Student: The target is the delta subunit of bacterial ATP synthase: MGKEQITNVYAQALFEAAREAGTLDATGADLSAFAEAMKESPELTGAMHNPIIDSRTKKAVVTELTAGADRIFINGLDVLIDKLHADLITDINDRFQDLVRQEKGLMEVEVTTAIELQDETREKIRERIEQATHKKVEMKETVRKDIIGGLVLRFEDVIVDGSLKAQLEQLRVRLTQANLGSEDSFETAS

The starting design is a 63-residue minibinder: MSVEDMTDEEKFEEGKRLILKEDLSLKDRVELMKKFRKDPDSEEGKLFNFFISKMVEFYNERR

The two are predicted to dock like this:
């Protein structure tokens, strides 16, 4: 397997683990910071790239330097060192950041309802958000019969709560107002 | 105290202490590394350079 293929495999695995943990931003920040440390320190780059230096010594070097960093990042470094791919860390960071940028091209909308959404209503919500934001929407639906208000929409830091008809109208208004400048985008719809 | 008066062990430990403070983010540590690199003739720059240049050797001996 060539260096590019190995880079892609590890970057994808690290990305999926970080996404599953909900730590894409923290993992990416620490991976980027470590890659920067290597660029600023030929000594650290040499330590990571030199195949004669054993994995235990490479781990000892990075363990103290990365103390308190993101858990997914630390585990990823340990695996890379164990698999003798520590020389790929900078390339893996570049690919990881590409994957994060691709992920942010999709907007996740969390929808919590008392009853399951009809397909027609689901598509109306998706279309209105996509039209207003120019982003593709991925909907994550949850049915919770105990909620008050019947429907809760959550995307980014915006929460919209209330009846479905009022929710769709308030969503339209909020997204249109965001394009004209900031106003209370966190105001509840009900 | 002058860096030239310190033992290798003292230089290594002090150079390490300069960047491995508790509660610093990894990004903050990298910013400190850049700071010390910009002033390599200072006592802090000398200590940092000693630490970073010797870390493989010292960790290999101490593990």
């Amino acid at each position: 397997m060539g260096k590019e293929q190995i880079t892609n495999v590890y970057a994808q695995a690290l990305f999926e683990a970080a996404r599953e943990a909900g730590t894409l931003d923290a993992t990416g920040a620490d991976l980027s910071a470590f890659a920067e440390a290597m660029k600023e320190s030929p000594e650290l780059t040499g330590a990571m790239h030199n195949p004669i230096i054993d994995s235990r010594t490479k781990k000892a070097v990075v363990t103290e330097l990365t103390a308190g960093a993101d858990r997914i990042f630390i585990n990823g470094l340990d695996v890379l060192i164990d698999k003798l791919h520590a020389d790929l860390i900078t390339d893996i960071n570049d690919r990881f950041q590409d994957l994060v940028r691709q992920e942010k091209g999709l907007m996740e909308v969390e929808v919590t309802t008392a009853i399951e959404l009809q397909d027609e209503t689901r598509e109306k919500i998706r279309e209105r958000i996509e039209q207003a934001t120019h982003k593709k929407v991925e909907m994550k639906e949850t049915v919770r019969k105990d909620i008050i208000g019947g429907l809760v929409l959550r995307f980014e830091d915006v929460i919209v709560d209330g009846s479905l008809k009022a929710q769709l109208e308030q969503l339209r208004v909020r997204l249109t107002q965001a394009n004209l400048g900031s106003e209370d985008s966190f105001e509840t719809a009900s | 105290m002058s860096v030239e008066d310190m033992t290798d062990e003292e230089k290594f430990e002090e150079g390490k202490r300069l960047i491995l403070k508790e509660d610093l983010s990894l990004k903050d540590r990298v910013e400190l590394m850049k700071k010390f690199r910009k002033d390599p003739d200072s006592e802090e720059g000398k200590l940092f350079n000693f630490f970073i240049s010797k870390m493989v050797e010292f960790y290999n001996e101490r593990r």

How does it sit?

Tutor: All structures and binding effects here are computed predictions, not measurements. The binder mainly uses its second and third helices. Leu26, Val30 and Met33 lie along the target helix running through Ala33 and Ala37, while Phe51, Met55, Val56 and Tyr59 cover a patch including target Leu44, Ile53, Val61 and Leu65. Around them, basic side chains pair with acidic target residues.

Student: The first step puts glutamine in place of the binder's Leu26, serine in place of Arg29, arginine in place of Lys34 and lysine in place of Met55. What happens?

Tutor: Leu26 touches target Phe34 and Phe73, Arg29 hydrogen-bonds to the target backbone, Lys34 pairs with target Glu36, and Met55 covers target Leu44 and Val61. Predicted affinity falls sharply, with no reliable binding pose. Making two hydrophobic contacts polar is a plausible cause, though no single change can be blamed.

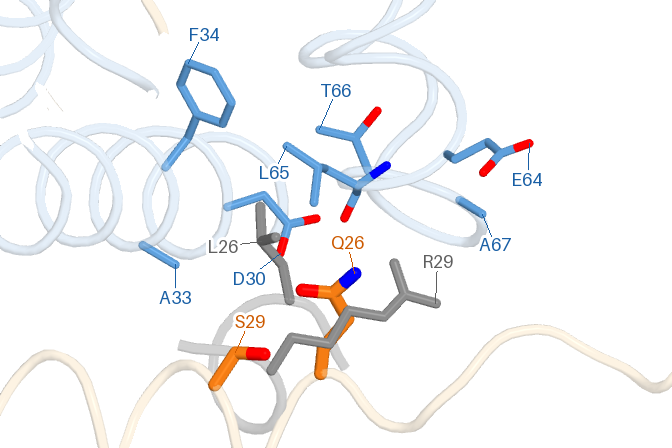
Glutamine in place of Leu26 and serine in place of Arg29, overlaid on the earlier pose, with old side chains gray, new ones orange and target residues, including Phe34 and Leu65, blue. Only one of the repeated predictions is pictured each time, with dashes for its possible hydrogen bonds; the text follows the consensus of the predictions, so the two can differ.

Student: What about valine in place of Leu20?

Tutor: This loop leucine rests against target Glu64 and Leu65. The change is a predicted gain and gives us the current lead. Valine touches only Glu64, but binder Arg29 now reaches that residue's backbone and lies against Leu65. The shorter side chain may leave the arginine room to settle.

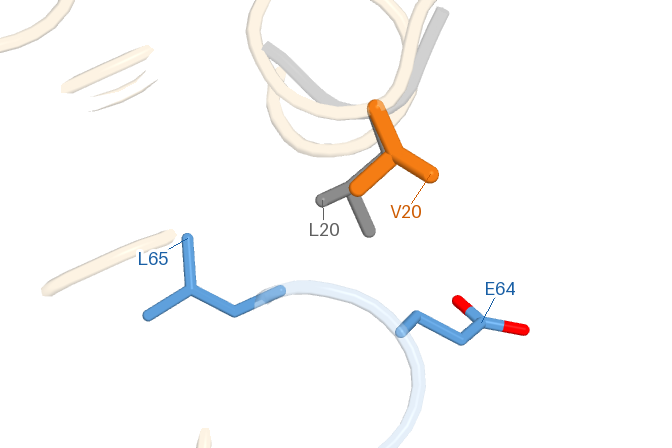
Valine in place of Leu20, beside target Glu64 and Leu65.

Student: And asparagine in place of Lys16, with lysine in place of Ile52?

Tutor: Lys16, on the first helix, forms a salt bridge with target Glu64, and Ile52 leans on target Glu43. The pair is expected to hurt badly, leaving no dependable pose. Asparagine cannot keep the salt bridge, and lysine may pack less well than isoleucine, even beside an acid.

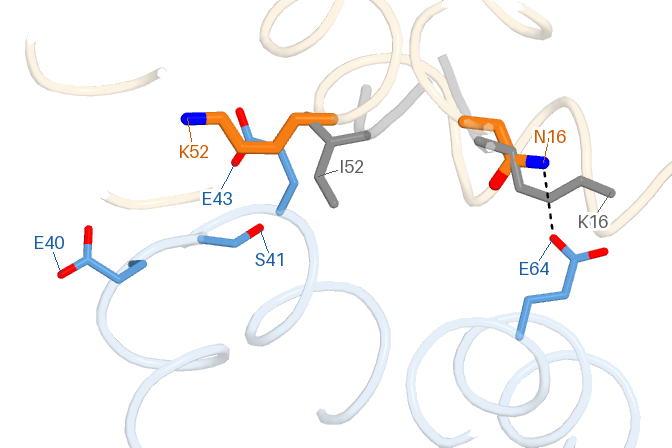
Lysine in place of Ile52 and asparagine in place of Lys16, with target Glu43 and Glu64.

Student: How does phenylalanine in place of Leu26 fare?

Tutor: The leucine sits among target Asp30, Ala33, Phe34, Leu65 and Phe73. Predicted affinity falls. The ring adds contacts with target Thr66 and Ala69, but binder Lys27 loses its salt bridge to target Glu36, and Arg29 its bond to the Glu64 backbone. Extra bulk may displace its neighbours, so touching more need not help.

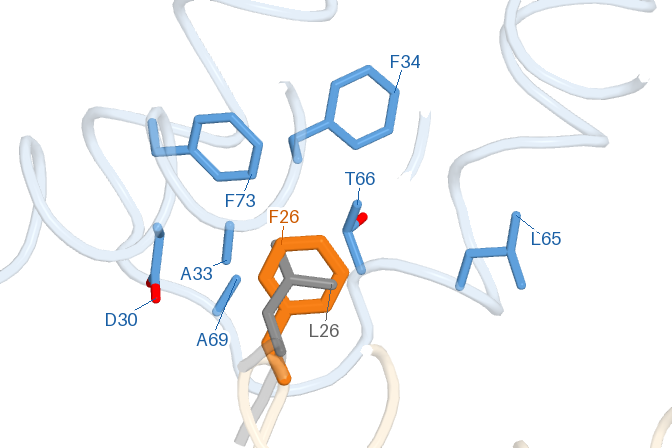
Phenylalanine in place of Leu26, among target Phe34, Leu65, Thr66, Ala69 and Phe73.

Student: Suppose we have arginine in place of Lys16 and histidine in place of Leu26?

Tutor: Lys16 pairs with target Glu64, and Leu26 fills that largely hydrophobic pocket. The result is a large predicted loss, and the binder cannot be placed with confidence. Arginine keeps the charge, so the polar histidine ring is my stronger suspect, though this step cannot separate them.

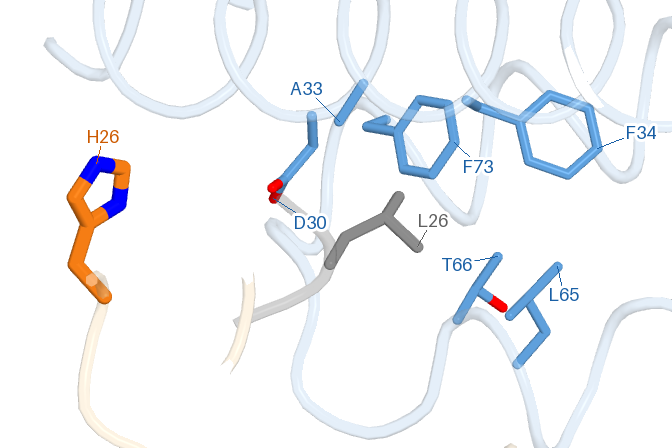
Histidine in place of Leu26, overlaid on the earlier pose near target Phe34, Leu65 and Phe73.

Student: What does lysine in place of Ser53 do?

Tutor: This third-helix serine only grazes target Glu43. Predicted affinity is about the same, so the serine stays. Lysine lies against Glu43 without forming a salt bridge, which may be why it adds little.

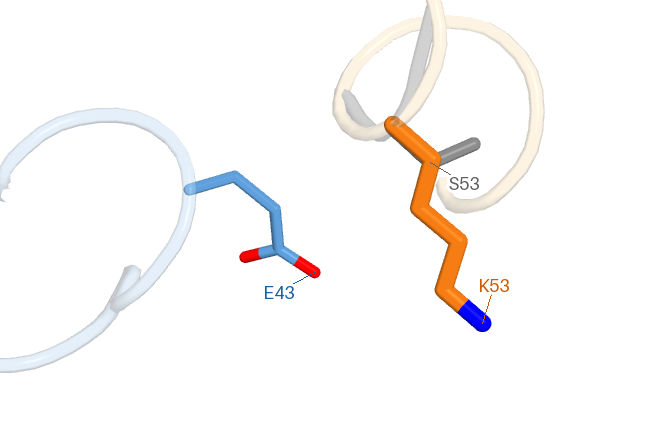
Lysine in place of Ser53, next to target Glu43.

Student: And leucine in place of Val30, plus isoleucine in place of Val56?

Tutor: Val30 meets target Ala33, Glu36 and Ala37, while Val56 meets target Ala47 and Ile53. Predicted affinity falls steeply, and no trustworthy pose emerges. Both changes look mild, but alanines let helices approach closely, so one or both sites may lack room for another carbon.

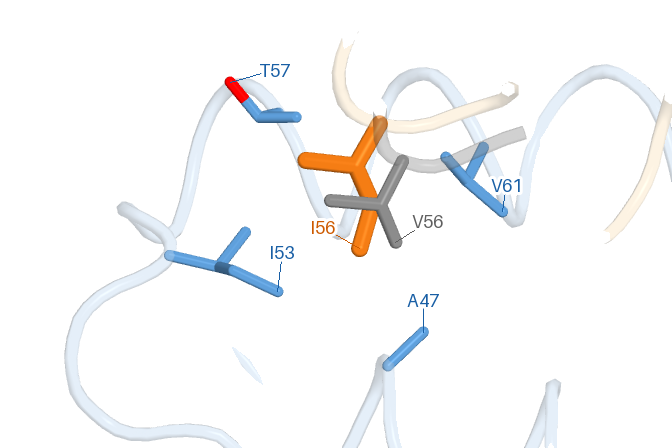
Isoleucine in place of Val56, with target Ala47, Ile53, Thr57 and Val61.

Student: What of glutamine in place of Arg29 and valine in place of Ile52?

Tutor: Arg29 bonds to the backbone of target Glu64, Leu65 and Ala67, where a helix ends, and Ile52 touches target Glu43. This step is expected to hurt. Valine still reaches Glu43, but glutamine keeps only the Leu65 bond, and binder Lys16 and Val20 lose their packing against Glu64. Arginine's reach and charge probably suit the exposed carbonyls of a helix end better.

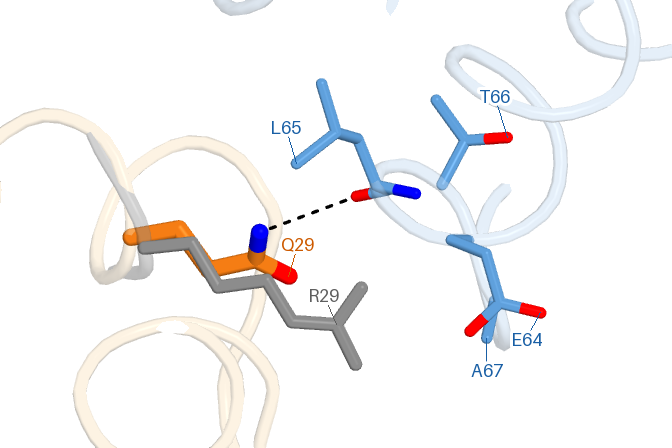
Glutamine in place of Arg29, beside target Glu64 through Ala67.

Student: Does glutamine in place of Asn60 matter?

Tutor: Asn60 hydrogen-bonds to target Thr57. Predicted affinity holds steady, and the current lead is unchanged. Glutamine trades the bond for packing against the same threonine, apparently an even exchange.

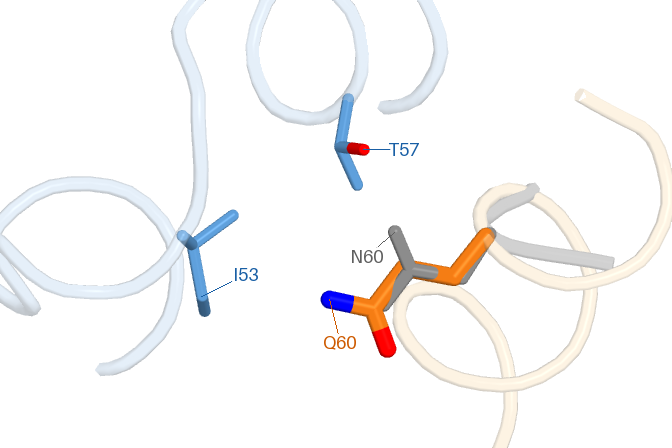
Glutamine in place of Asn60, near target Ile53 and Thr57.

Student: How about tryptophan in place of Lys27 and arginine in place of Glu61?

Tutor: Lys27 has that salt bridge with target Glu36, while Glu61 has no lasting target contact. Predicted affinity rises, and both changes are carried forward. Tryptophan spreads over target Ala29, Ser32, Ala33 and Glu36, hydrogen-bonding to the Ala29 backbone. These small residues probably offer a good platform for a broad ring. Arg61 stays off the interface, though it could contribute indirectly.

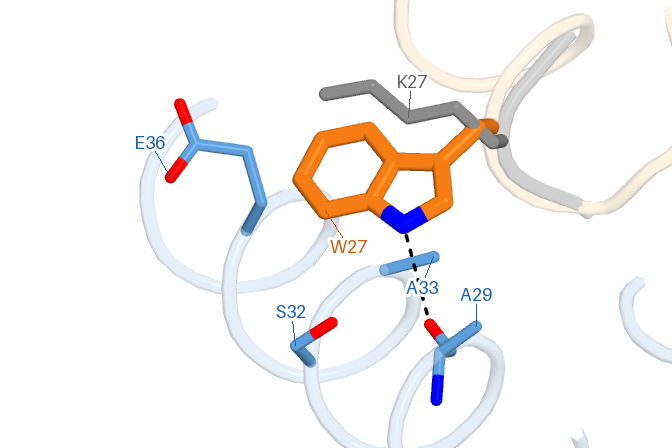
Tryptophan in place of Lys27, with target Ala29, Ser32, Ala33 and Glu36.

Student: Now take arginine in place of Lys16, glutamate in place of Arg29, lysine in place of Arg37 and phenylalanine in place of Arg63.

Tutor: Lys16, Arg37 and Arg63 pair with target Glu64, Glu43 and Asp54 respectively, and Arg29 holds the target backbone. The predicted loss is large, with no convincing pose. Glutamate cannot donate arginine's hydrogen bonds and may be repelled by this acidic surface, but the other changes could share the blame.

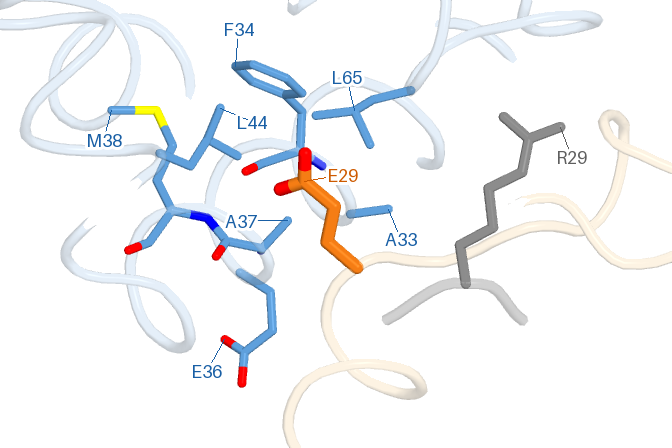
Glutamate in place of Arg29, overlaid on the earlier pose with target Ala33, Glu36, Ala37 and Leu65.

Student: What happens with tyrosine in place of both Val30 and Met55?

Tutor: Val30 faces target Ala33, Glu36 and Ala37, and Met55 touches target Glu43, Leu44 and Val61. Together the changes are expected to hurt greatly. The binder's position becomes uncertain, perhaps because rigid rings crowd these snug sites.

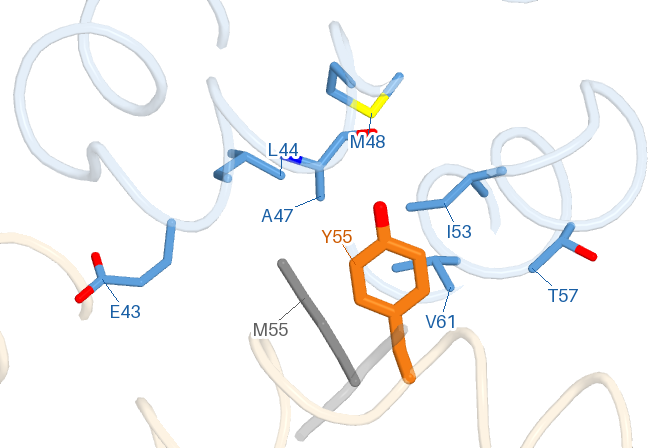
Tyrosine in place of Met55, among target Glu43, Leu44, Ala47 and Val61.

Student: And threonine in place of Ser42, methionine in place of Ile52, leucine in place of Tyr59 and glutamine in place of Arg63?

Tutor: Ser42 is in a loop without stable target contact. Ile52 touches target Glu43, and Tyr59 covers target Ala60, Val61 and Glu64. Arg63 pairs with target Asp54 but lies near the target's positive Arg56. This is a predicted gain, and all four join the current lead.

Met52 and Leu59 keep their predecessors' partners, and Thr42 still has none. Gln63 rests on Arg56, giving up both the salt bridge and the charge clash. Binder Met55 shifts from target Glu43 and Leu44 toward Leu65, and Trp27 gains a hydrogen bond to target Ser32. Less repulsion or better seating could explain it, but the credit belongs to the group.

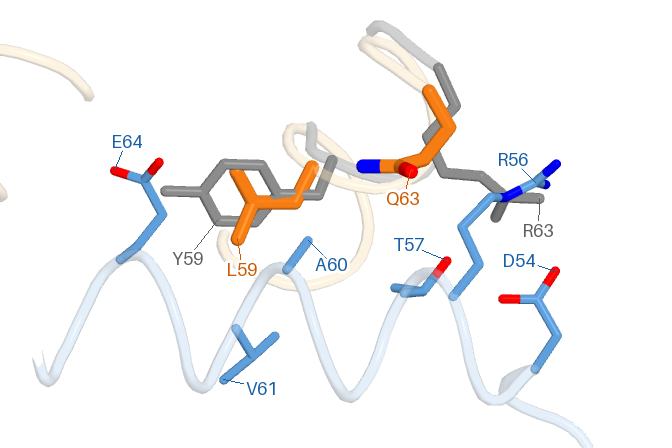
Leucine in place of Tyr59 and glutamine in place of Arg63, with target Asp54, Arg56, Ala60, Val61 and Glu64.

Student: What about lysine in place of Trp27, with methionine in place of Phe51?

Tutor: Trp27 lies along the target helix from Ala29 to Glu36, and Phe51 touches target Leu65. Predicted affinity falls. Lysine restores the Glu36 salt bridge but loses the ring's packing and hydrogen bonds, while Met51 makes no persistent contact. That suggests at least one of these aromatics matters.

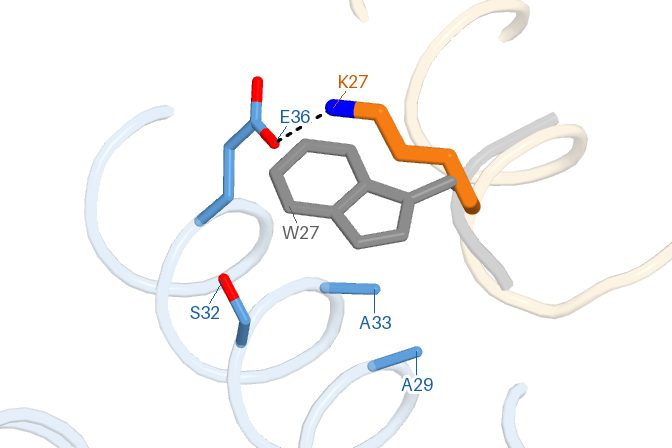
Lysine in place of Trp27, beside target Ala29, Ser32, Ala33 and Glu36.

Student: And lysine in place of Leu26, phenylalanine in place of both Trp27 and Met55, and tyrosine in place of Lys34?

Tutor: Leu26 sits by target Ala69 and Phe73, Trp27 bonds to target Ala29 and Ser32, Met55 covers target Val61 and Leu65, and Lys34 pairs with target Glu36. A large predicted loss follows, without a reliable pose. Burying a charge while removing hydrogen bonds and a salt bridge is a likely explanation.

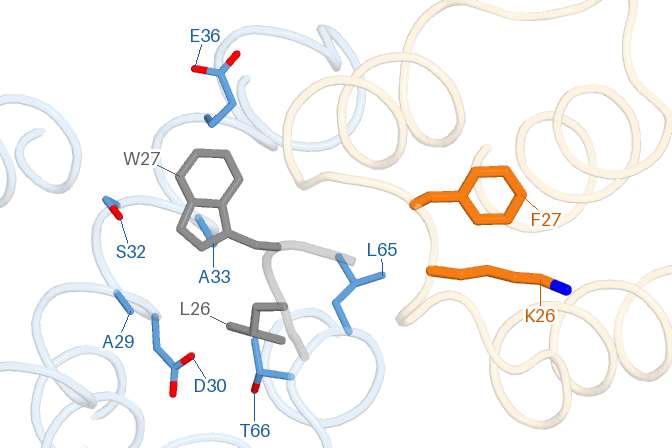
Phenylalanine in place of Trp27 and lysine in place of Leu26, overlaid on the earlier pose near target Ala29, Asp30, Ser32 and Glu36.

Student: Which design comes out best?

Tutor: The one carrying Val20, Trp27, Thr42, Met52, Leu59, Arg61 and Gln63. It shows a large predicted gain over the start, with a confidently modelled interface: MSVEDMTDEEKFEEGKRLIVKEDLSLWDRVELMKKFRKDPDTEEGKLFNFFMSKMVEFLNRRQ

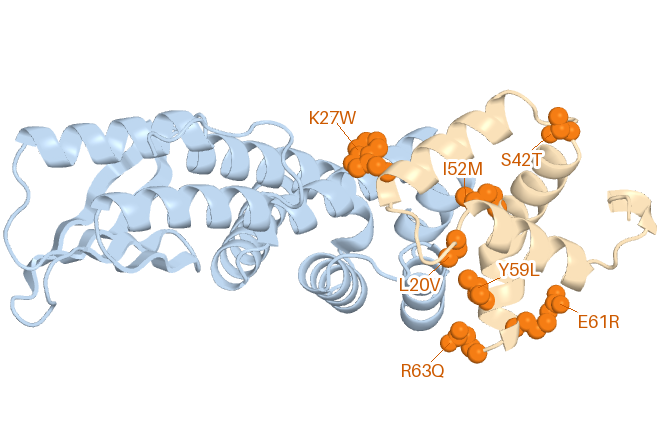
The whole final complex, with the target pale blue, the binder pale orange and side chains that differ from the start as orange spheres.

Student: So what does this target want from a binder?

Tutor: The predictions favor closely fitted hydrophobic side chains at the centre: leucine at binder position 26, valines at 30 and 56, and methionine at 55, supported by Phe51 and Leu59. They also favor tryptophan at 27 over the target's small helical residues, and a compact valine at 20. Arg29 supplies hydrogen bonds to the target backbone, while Lys16, Lys34 and Arg37 meet target Glu64, Glu36 and Glu43. Neutral glutamine at 63 suits the best design, and positions 53 and 60 seem tolerant.

They argue against phenylalanine or polar residues at 26, extra bulk at 30 and 56, charge or rings at 55, and giving up arginine at 29. Apart from phenylalanine at 26, those warnings come from combined changes, so each remains an inference.